Client: What surface of the target does this antibody cover?

Consultant: The target is an HPr family phosphocarrier protein from Eubacteriales. The antibody Fv covers two helical stretches and nearby loops, where exposed methionines sit among basic side chains and a histidine. All structures and binding outcomes here are computed, with nothing measured experimentally.

Client: Here is the target: MKQLEFTIVDPLGIHARPAGQLCKAVGTMGSAVKLAAGEKEVDARRIMSVMGLGIKGGATVRFTLEGESEEADAEKLAATLQEIGLV

And the starting design: VH: QVQLVQSGAEVKKPGASVKVSCKAFGYTFTDYDIHWVRQAPGQGLEWVGWIDPEDGDTKYAQKFQGRVTMTRDTSISTAYMELSRLRSDDTAVYYCARQEVYGDYIYMDVWGQGTMVTVSS VL: DIQMTQSPSSVSASVGDRVTIACRASQDVGYSLNWYQQRPGKAPQLLIYAADNLESGVPSRFSGSGSGTDFTLTINSLQPEDFATYYCQQMEFFPFTFGGGTKLEIK

Modelled complex:
């Protein structure tokens, strides 16, 4: 199990376009990936679930990765978040 | 053939509740989210809310928060919308629609035929 | 909430005409703008998704353009079956909001 924490820097938070880009990247990973904001945790492959968290700019979020490739997937996830401008 | 089939028209008194069903055909029900949209007579479209049929997660427009409940029964591929404490301005056609995804974008590609809900004394 | 403003509210045109319908978002929605057609007494039907992608089975006389806040639906060579109301919808931010609609009447 690998956990990563990020602060969202996009002033509009995780809206449809970055959520879709995130979900697409997660969909290529071998790990099970969860995204949490506060007490609510969702499957990071489900775009509407990710958007449903209501994550705003400045929020701190936590990803949990579990699987054989969790170390590589964690690096890919961090790169993806930076590439799409969420962090 | 992908199709959404809704329950029949309802006539209700103010203060009652209504539960509209939306049965999915021709695709894997849990793979696609369901939206609910309403249209008052002679008016435009208004988004009510959304449900993920896989886990039952929901989000509602603020206007309906506290009065709407969206559920599903995956064993019969059916989504439901229940609206409580009805009032006359809830008179509308209620549609369910399937969410499709293309890359980073979402849209509502298949719509049910609509369910007329009339609220009158 | 993002306000979606359509113009005109209604238009009358002749068969064979080119019609354009504008949709403006109160903030940048990127390309997350869909167009729907609603014929009288019928459910809406998807025409255009993601600003300019034509849904399967939709005639090629329909096209969409724009990004950010300003979008256009164009109907080339208007046909009698195009008598309907047209709605834009943004799906970038909750709540997903629709424009007020544009009613197209065929002269």
């Amino acid at each position: 199990m690998k956990q990563l924490e990020f602060t969202i820097v996009d002033p509009l938070g995780i809206h449809a376009r970055p959520a879709g880009q995130l979900c697409k990247a997660v969909g290529t990973m071998g790990s099970a990936v969860k995204l949490a904001a506060g007490e609510k945790e969702v499957d990071a492959r489900r775009i509407m679930s990710v958007m449903g968290l209501g994550i705003k700019g400045g929020a701190t979020v936590r990803f949990t990765l579990e699987g054989e490739s969790e170390e590589a997937d964690a690096e890919k996830l961090a790169a993806t978040l930076q590439e799409i401008g969420l962090v | 053939q992908v199709q959404l089939v809704q329950s029949g028209a309802e006539v209700k008194k103010p203060g009652a509740s209504v539960k509209v069903s939306c049965k999915a055909f021709g695709y894997t029900f849990t793979d696609y989210d369901i939206h609910w949209v309403r249209q008052a007579p002679g008016q435009g479209l208004e988004w009510v809310g959304w449900i993920d049929p896989e886990d039952g997660d929901t989000k509602y427009a603020q206007k309906f928060q506290g009065r709407v409940t969206m559920t599903r029964d995956t064993s019969i591929s059916t989504a439901y919308m229940e609206l409580s404490r009805l009032r006359s301005d809830d008179t509308a056609v209620y549609y369910c629609a399937r969410q499709e995804v293309y890359g980073d974008y979402i849209y509502m590609d298949v719509w049910g035929q609509g369910t007329m809900v009339t609220v009158s004394s | 909430d993002i306000q979606m403003t359509q113009s005109p509210s209604s238009v009358s045109a002749s068969v064979g005409d080119r019609v354009t319908i504008a949709c403006r978002a109160s903030q940048d929605v990127g390309y997350s703008l869909n167009w729907y057609q609603q014929r009288p007494g019928k459910a809406p039907q998807l025409l255009i998704y993601a600003a300019d992608n034509l849904e399967s089975g939709v005639p090629s006389r329909f096209s969409g353009s724009g990004s950010g806040t300003d979008f256009t639906l164009t109907i080339n060579s208007l046909q009698p079956e195009d008598f309907a109301t047209y709605y834009c919808q943004q799906m970038e931010f909750f709540p997903f909001t629709f424009g007020g609609g544009t009613k197209l009447e065929i002269k």

How are residues named?

Consultant: H: and L: mark the binder's heavy and light chains, and target residues have no prefix. Numbering is sequential along each chain, without an antibody scheme.

Client: What does L:Glu92→Gln do in CDR-L3?

Consultant: This mutant is predicted to bind worse than the start. The glutamate hydrogen-bonds to His15 and the backbone of Ala16 and Arg17, at the beginning of a helix, where negative charge is often welcome. Losing that charge may be the cost, though the mutant cannot be placed reliably.

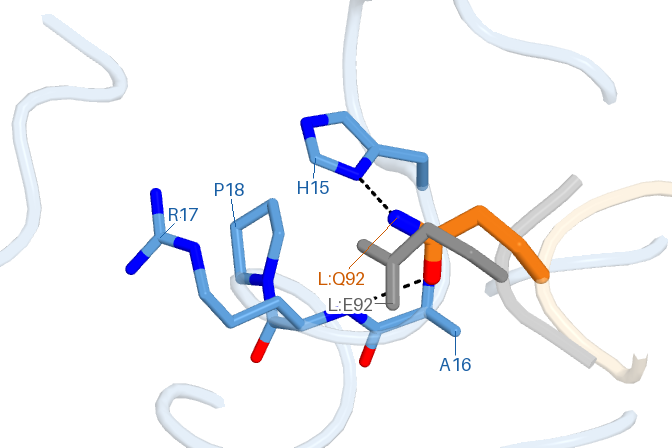
L:Glu92→Gln near His15, Ala16 and Arg17, with the old side chain gray, the new one orange and target residues blue. In every panel, a dashed line is a polar contact in that particular model; some don't hold up in repeat predictions, and the text doesn't count them.

Client: And L:Phe94→Leu, in the same loop?

Consultant: Predicted affinity is about the same, so the start remains the current lead. Phenylalanine lies against Met48 and Met51, while leucine reaches only Met51. This position's contact with Met48 seems dispensable.

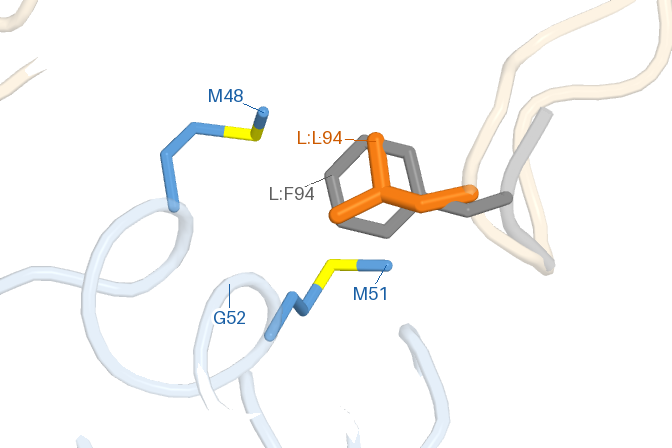
L:Phe94→Leu beside Met48 and Met51.

Client: What about H:Asp33→Tyr in CDR-H1 with H:Ile106→Leu in CDR-H3?

Consultant: The pair comes out ahead in the prediction and becomes the current lead. Position H:33 trades a salt bridge with Arg46 for hydrogen bonds to the backbone of Ile47 and Met48, and now rests against Ile47 as well as Met48. Position H:106 goes from leaning on Ile47 to grazing Ala16, Ile47, Met48 and Met51, while H:Glu54 settles against Arg46. Tyrosine's ring and hydroxyl plausibly suit this patch, but neither edit can be credited alone.

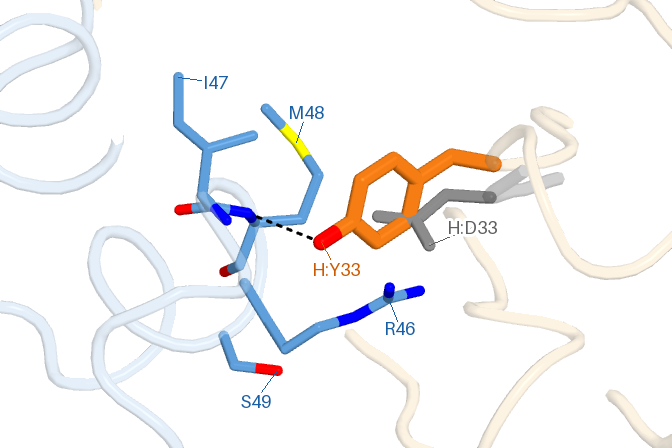
H:Asp33→Tyr with Arg46, Ile47, Met48 and Ser49.

Client: From there, how does L:Glu92→Leu fare?

Consultant: Predicted affinity falls sharply. No dependable structure emerges, but leucine's side chain cannot supply the glutamate's hydrogen bonds around His15, which is a likely reason.

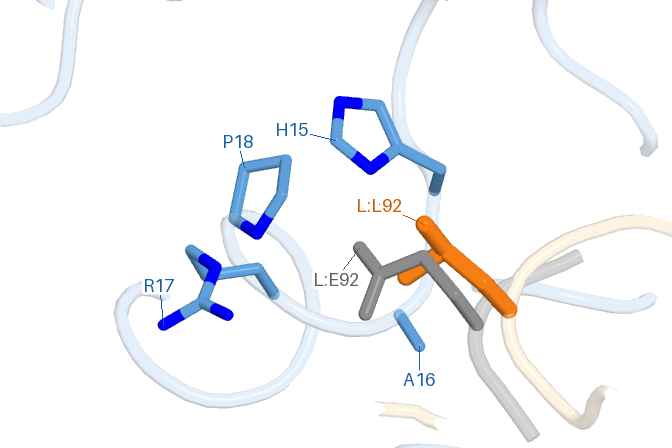
L:Glu92→Leu near His15, Ala16 and Arg17.

Client: And L:Glu92→Tyr?

Consultant: It is far less likely to bind than the current lead, by the model. Its placement is uncertain; presumably a bulky neutral ring cannot replace a carboxylate against the backbone of Ala16 and Arg17.

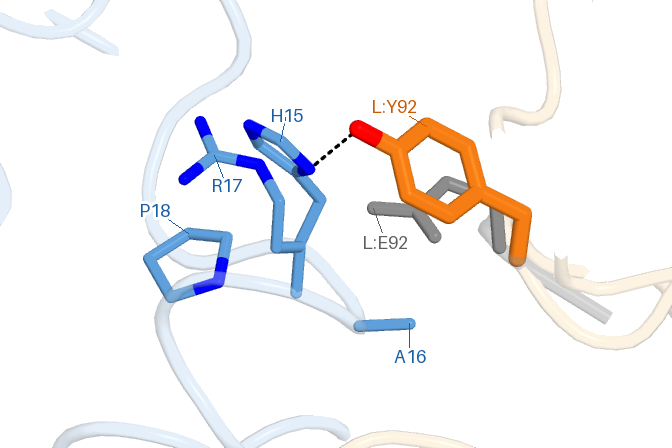
L:Glu92→Tyr beside the stretch from His15 to Pro18.

Client: Suppose H:Tyr33→Trp comes with L:Glu92→Asn?

Consultant: That mutant comes out behind in the prediction. It alters both the tyrosine bonded to Ile47 and Met48 and the glutamate bonded to His15. The new contacts are unresolved, and the loss cannot be divided between the edits.

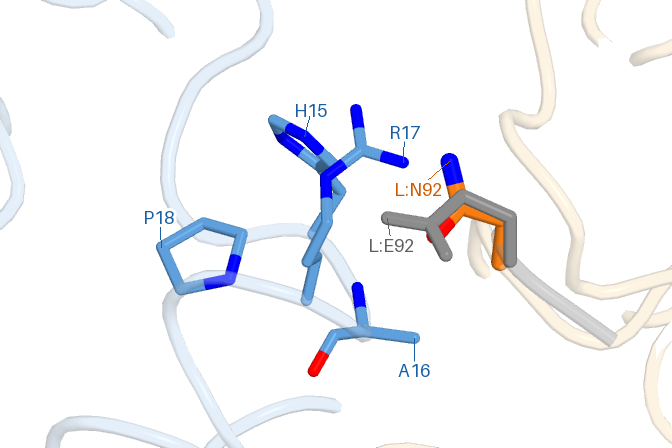
L:Glu92→Asn near His15, Ala16 and Arg17.

Client: What happens with H:Tyr33→Leu?

Consultant: It is predicted to bind more weakly. Leucine is hydrophobic but has no hydroxyl to offer the backbone of Ile47 and Met48. That explanation is tentative, since the modelled arrangement is unreliable.

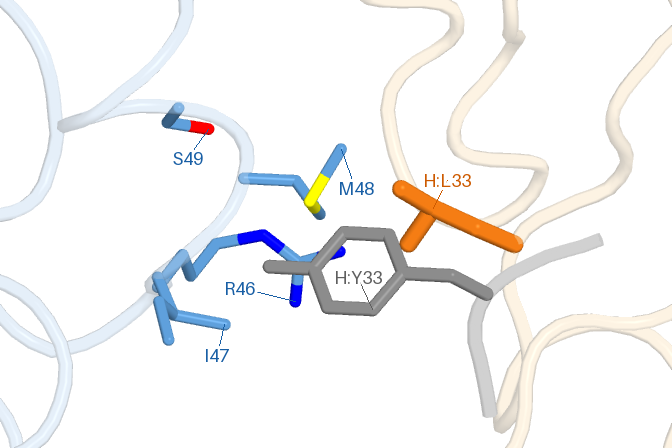
H:Tyr33→Leu beside Ile47 and Met48.

Client: And L:Glu92→Asn by itself?

Consultant: It lands far behind the current lead in the prediction, with no trustworthy placement. Asparagine is polar but shorter and uncharged. Since every neutral replacement loses ground, the site by His15 probably wants the negative charge.

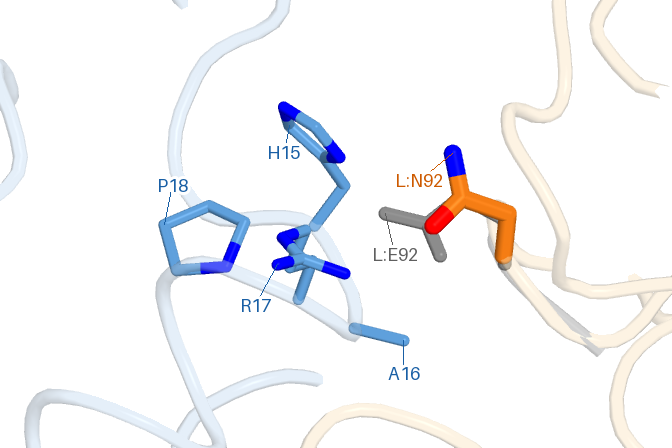
L:Glu92→Asn laid onto the earlier design's pose, near His15, Ala16 and Arg17.

Client: How about H:Tyr33→His?

Consultant: Predicted affinity falls. Histidine still touches Met48 but loses tyrosine's hydrogen bonds and its contact with Ile47, perhaps for lack of reach. Elsewhere, H:Asp104 leaves Arg17, L:Phe94 leaves Met48, and L:Glu92 loses a hydrogen bond to the Ala16 backbone.

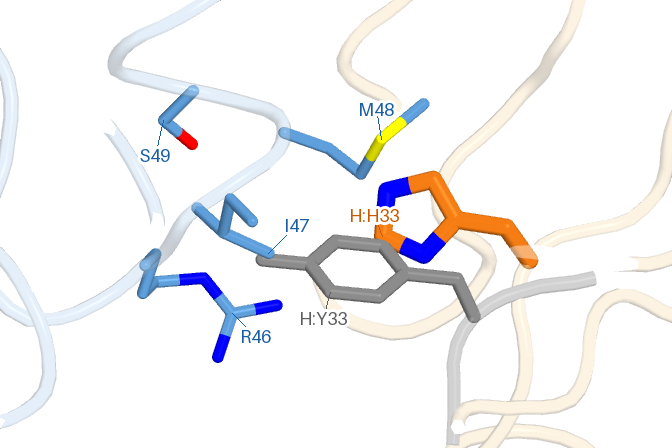
H:Tyr33→His with Arg46, Ile47, Met48 and Ser49.

Client: In CDR-H2, what does H:Asp52→Trp do?

Consultant: Predicted binding hardly changes, and the current lead stays. A salt bridge with Arg46 gives way to a ring lying against that arginine. H:Tyr33 loses its hold on Ile47, and H:Glu54 no longer presses against Arg46. Aromatic rings pair well with arginine, which may offset those losses.

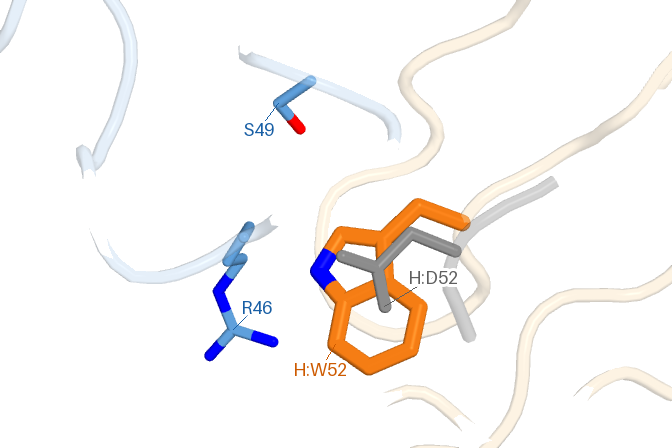
H:Asp52→Trp beside Arg46 and Ser49.

Client: And L:Phe94→Met?

Consultant: This mutant is predicted to bind more tightly and becomes the current lead. Methionine keeps the Met51 contact and gives up Met48. Its flexibility may allow a better fit, but leucine makes the same contact without a gain, so the contacts don't explain the difference.

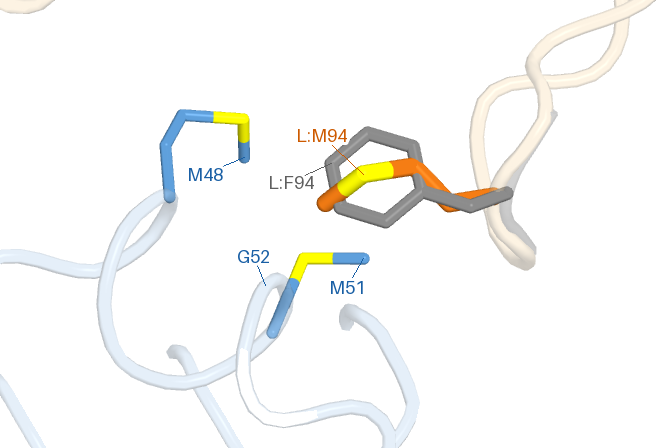
L:Phe94→Met with Met48, Met51 and Gly52.

Client: What about H:Asp104→Glu in CDR-H3?

Consultant: Predicted affinity rises, and the edit joins the current lead. Aspartate rests against Arg17, whereas glutamate lies along Gly20 and forms a salt bridge with Lys24, probably thanks to its extra length. Other contacts shift too: H:Thr30 gains a hydrogen bond to Arg46, and H:Tyr33 bonds to the backbone of Arg46 and Ser49. H:Tyr33 fits less closely against Ile47, and H:Trp50 and H:Asp57 let go of Ser49.

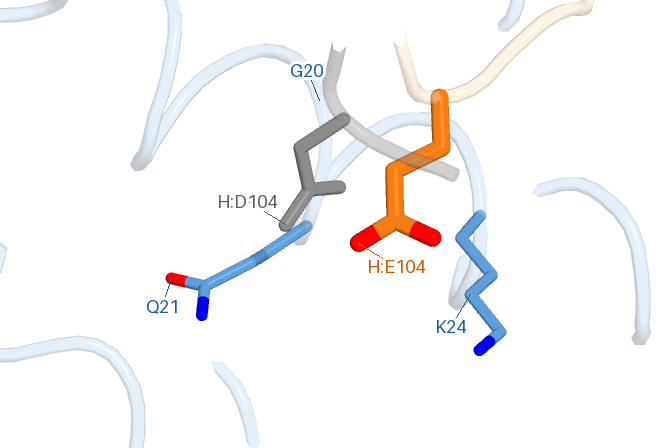
H:Asp104→Glu near Gly20, Gln21 and Lys24, with the old binder laid onto the new pose.

Client: How do H:Gly103→Ile and H:Glu104→Leu fare together?

Consultant: They are predicted to bind worse. Position H:103 only brushes Ile47 either way, while leucine keeps Gly20 but loses Lys24. Hydrogen bonds from H:Tyr33 to Ser49 and from H:Val101 to Ile47 also disappear. The missing salt bridge may matter, as may the loss of glycine's flexibility.

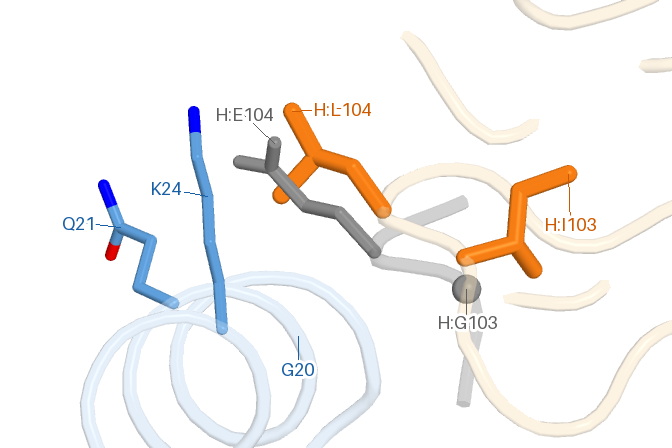
H:Gly103→Ile and H:Glu104→Leu with Gly20, Gln21 and Lys24.

Client: And H:Trp50→Phe with H:Lys59→Tyr, in CDR-H2?

Consultant: By the model, this mutant is less likely to bind. The smaller ring at H:50 still meets Met48. Tyrosine removes a positive charge near Lys40, but forfeits lysine's hydrogen bond to the Gly52 backbone and finds no lasting contact. Either edit could be responsible.

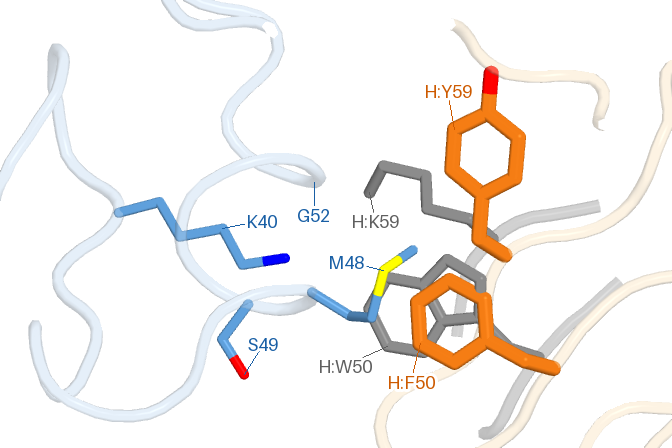
H:Trp50→Phe and H:Lys59→Tyr with Lys40, Met48, Ser49 and Gly52.

Client: What of H:Val101→Leu with H:Leu106→Phe, in CDR-H3?

Consultant: The pair comes out behind in the prediction. Both positions keep their partners: Arg46 and Ile47 for H:101, and Ala16, Ile47, Met48 and Met51 for H:106. L:Glu92 gains a salt bridge with Arg17 but loses a hydrogen bond to Ala16, and H:Thr30 loses its bond to Arg46. The added bulk may nudge the interface out of position.

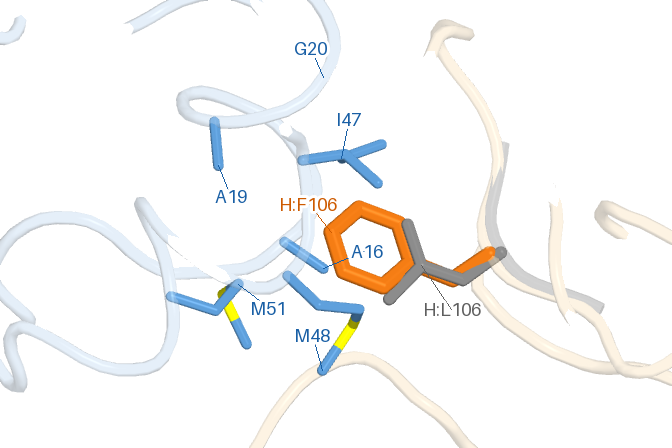
H:Leu106→Phe among Ala16, Ile47, Met48 and Met51.

Client: And H:Lys59→Gln?

Consultant: It is about level in the prediction and is not kept. Glutamine removes the like charge near Lys40 but only skims Gly52, losing the hydrogen bond there, while L:Glu92 gains a salt bridge with Arg17. These effects may cancel.

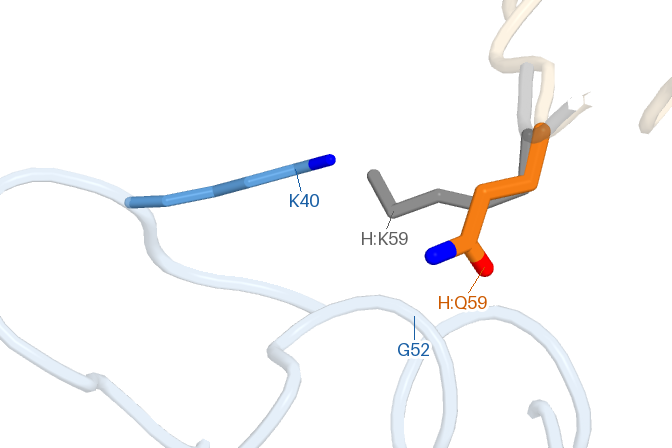
H:Lys59→Gln near Lys40 and Gly52.

Client: Which design is best overall?

Consultant: The one carrying H:Asp33→Tyr, H:Asp104→Glu, H:Ile106→Leu and L:Phe94→Met. It is predicted to bind far better than the start, and its interface is modelled with confidence.

Its sequence is: VH: QVQLVQSGAEVKKPGASVKVSCKAFGYTFTDYYIHWVRQAPGQGLEWVGWIDPEDGDTKYAQKFQGRVTMTRDTSISTAYMELSRLRSDDTAVYYCARQEVYGEYLYMDVWGQGTMVTVSS VL: DIQMTQSPSSVSASVGDRVTIACRASQDVGYSLNWYQQRPGKAPQLLIYAADNLESGVPSRFSGSGSGTDFTLTINSLQPEDFATYYCQQMEFMPFTFGGGTKLEIK

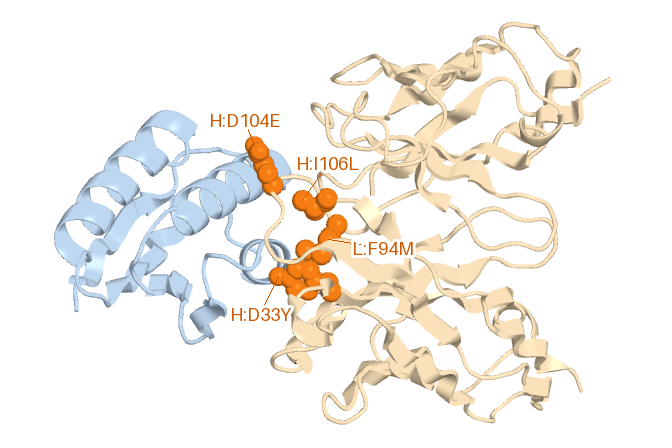
The whole final complex, with the target pale blue, the binder pale orange and side chains that differ from the start as orange spheres.

Client: So what does this target want from a binder?

Consultant: The predictions favor a hydrophobic center with an acidic rim. H:Trp50, H:Leu106, L:Met94 and L:Phe96 cover the patch formed by Met48 and Met51, while tyrosine at H:33 hydrogen-bonds to the neighboring backbone. Around them, glutamate at L:92 meets His15 and the start of the helix, glutamate at H:104 reaches Lys24, and the CDR-H2 acids pair with Arg46 and Lys40. Tryptophan at H:52 and glutamine at H:59 are tolerated.

Above all, the predictions disfavor a neutral residue at L:92. They also argue against leucine or histidine at H:33 and, on the evidence of paired edits only, against bulkier hydrophobic residues in CDR-H3 or replacing H:Trp50 and H:Lys59 together.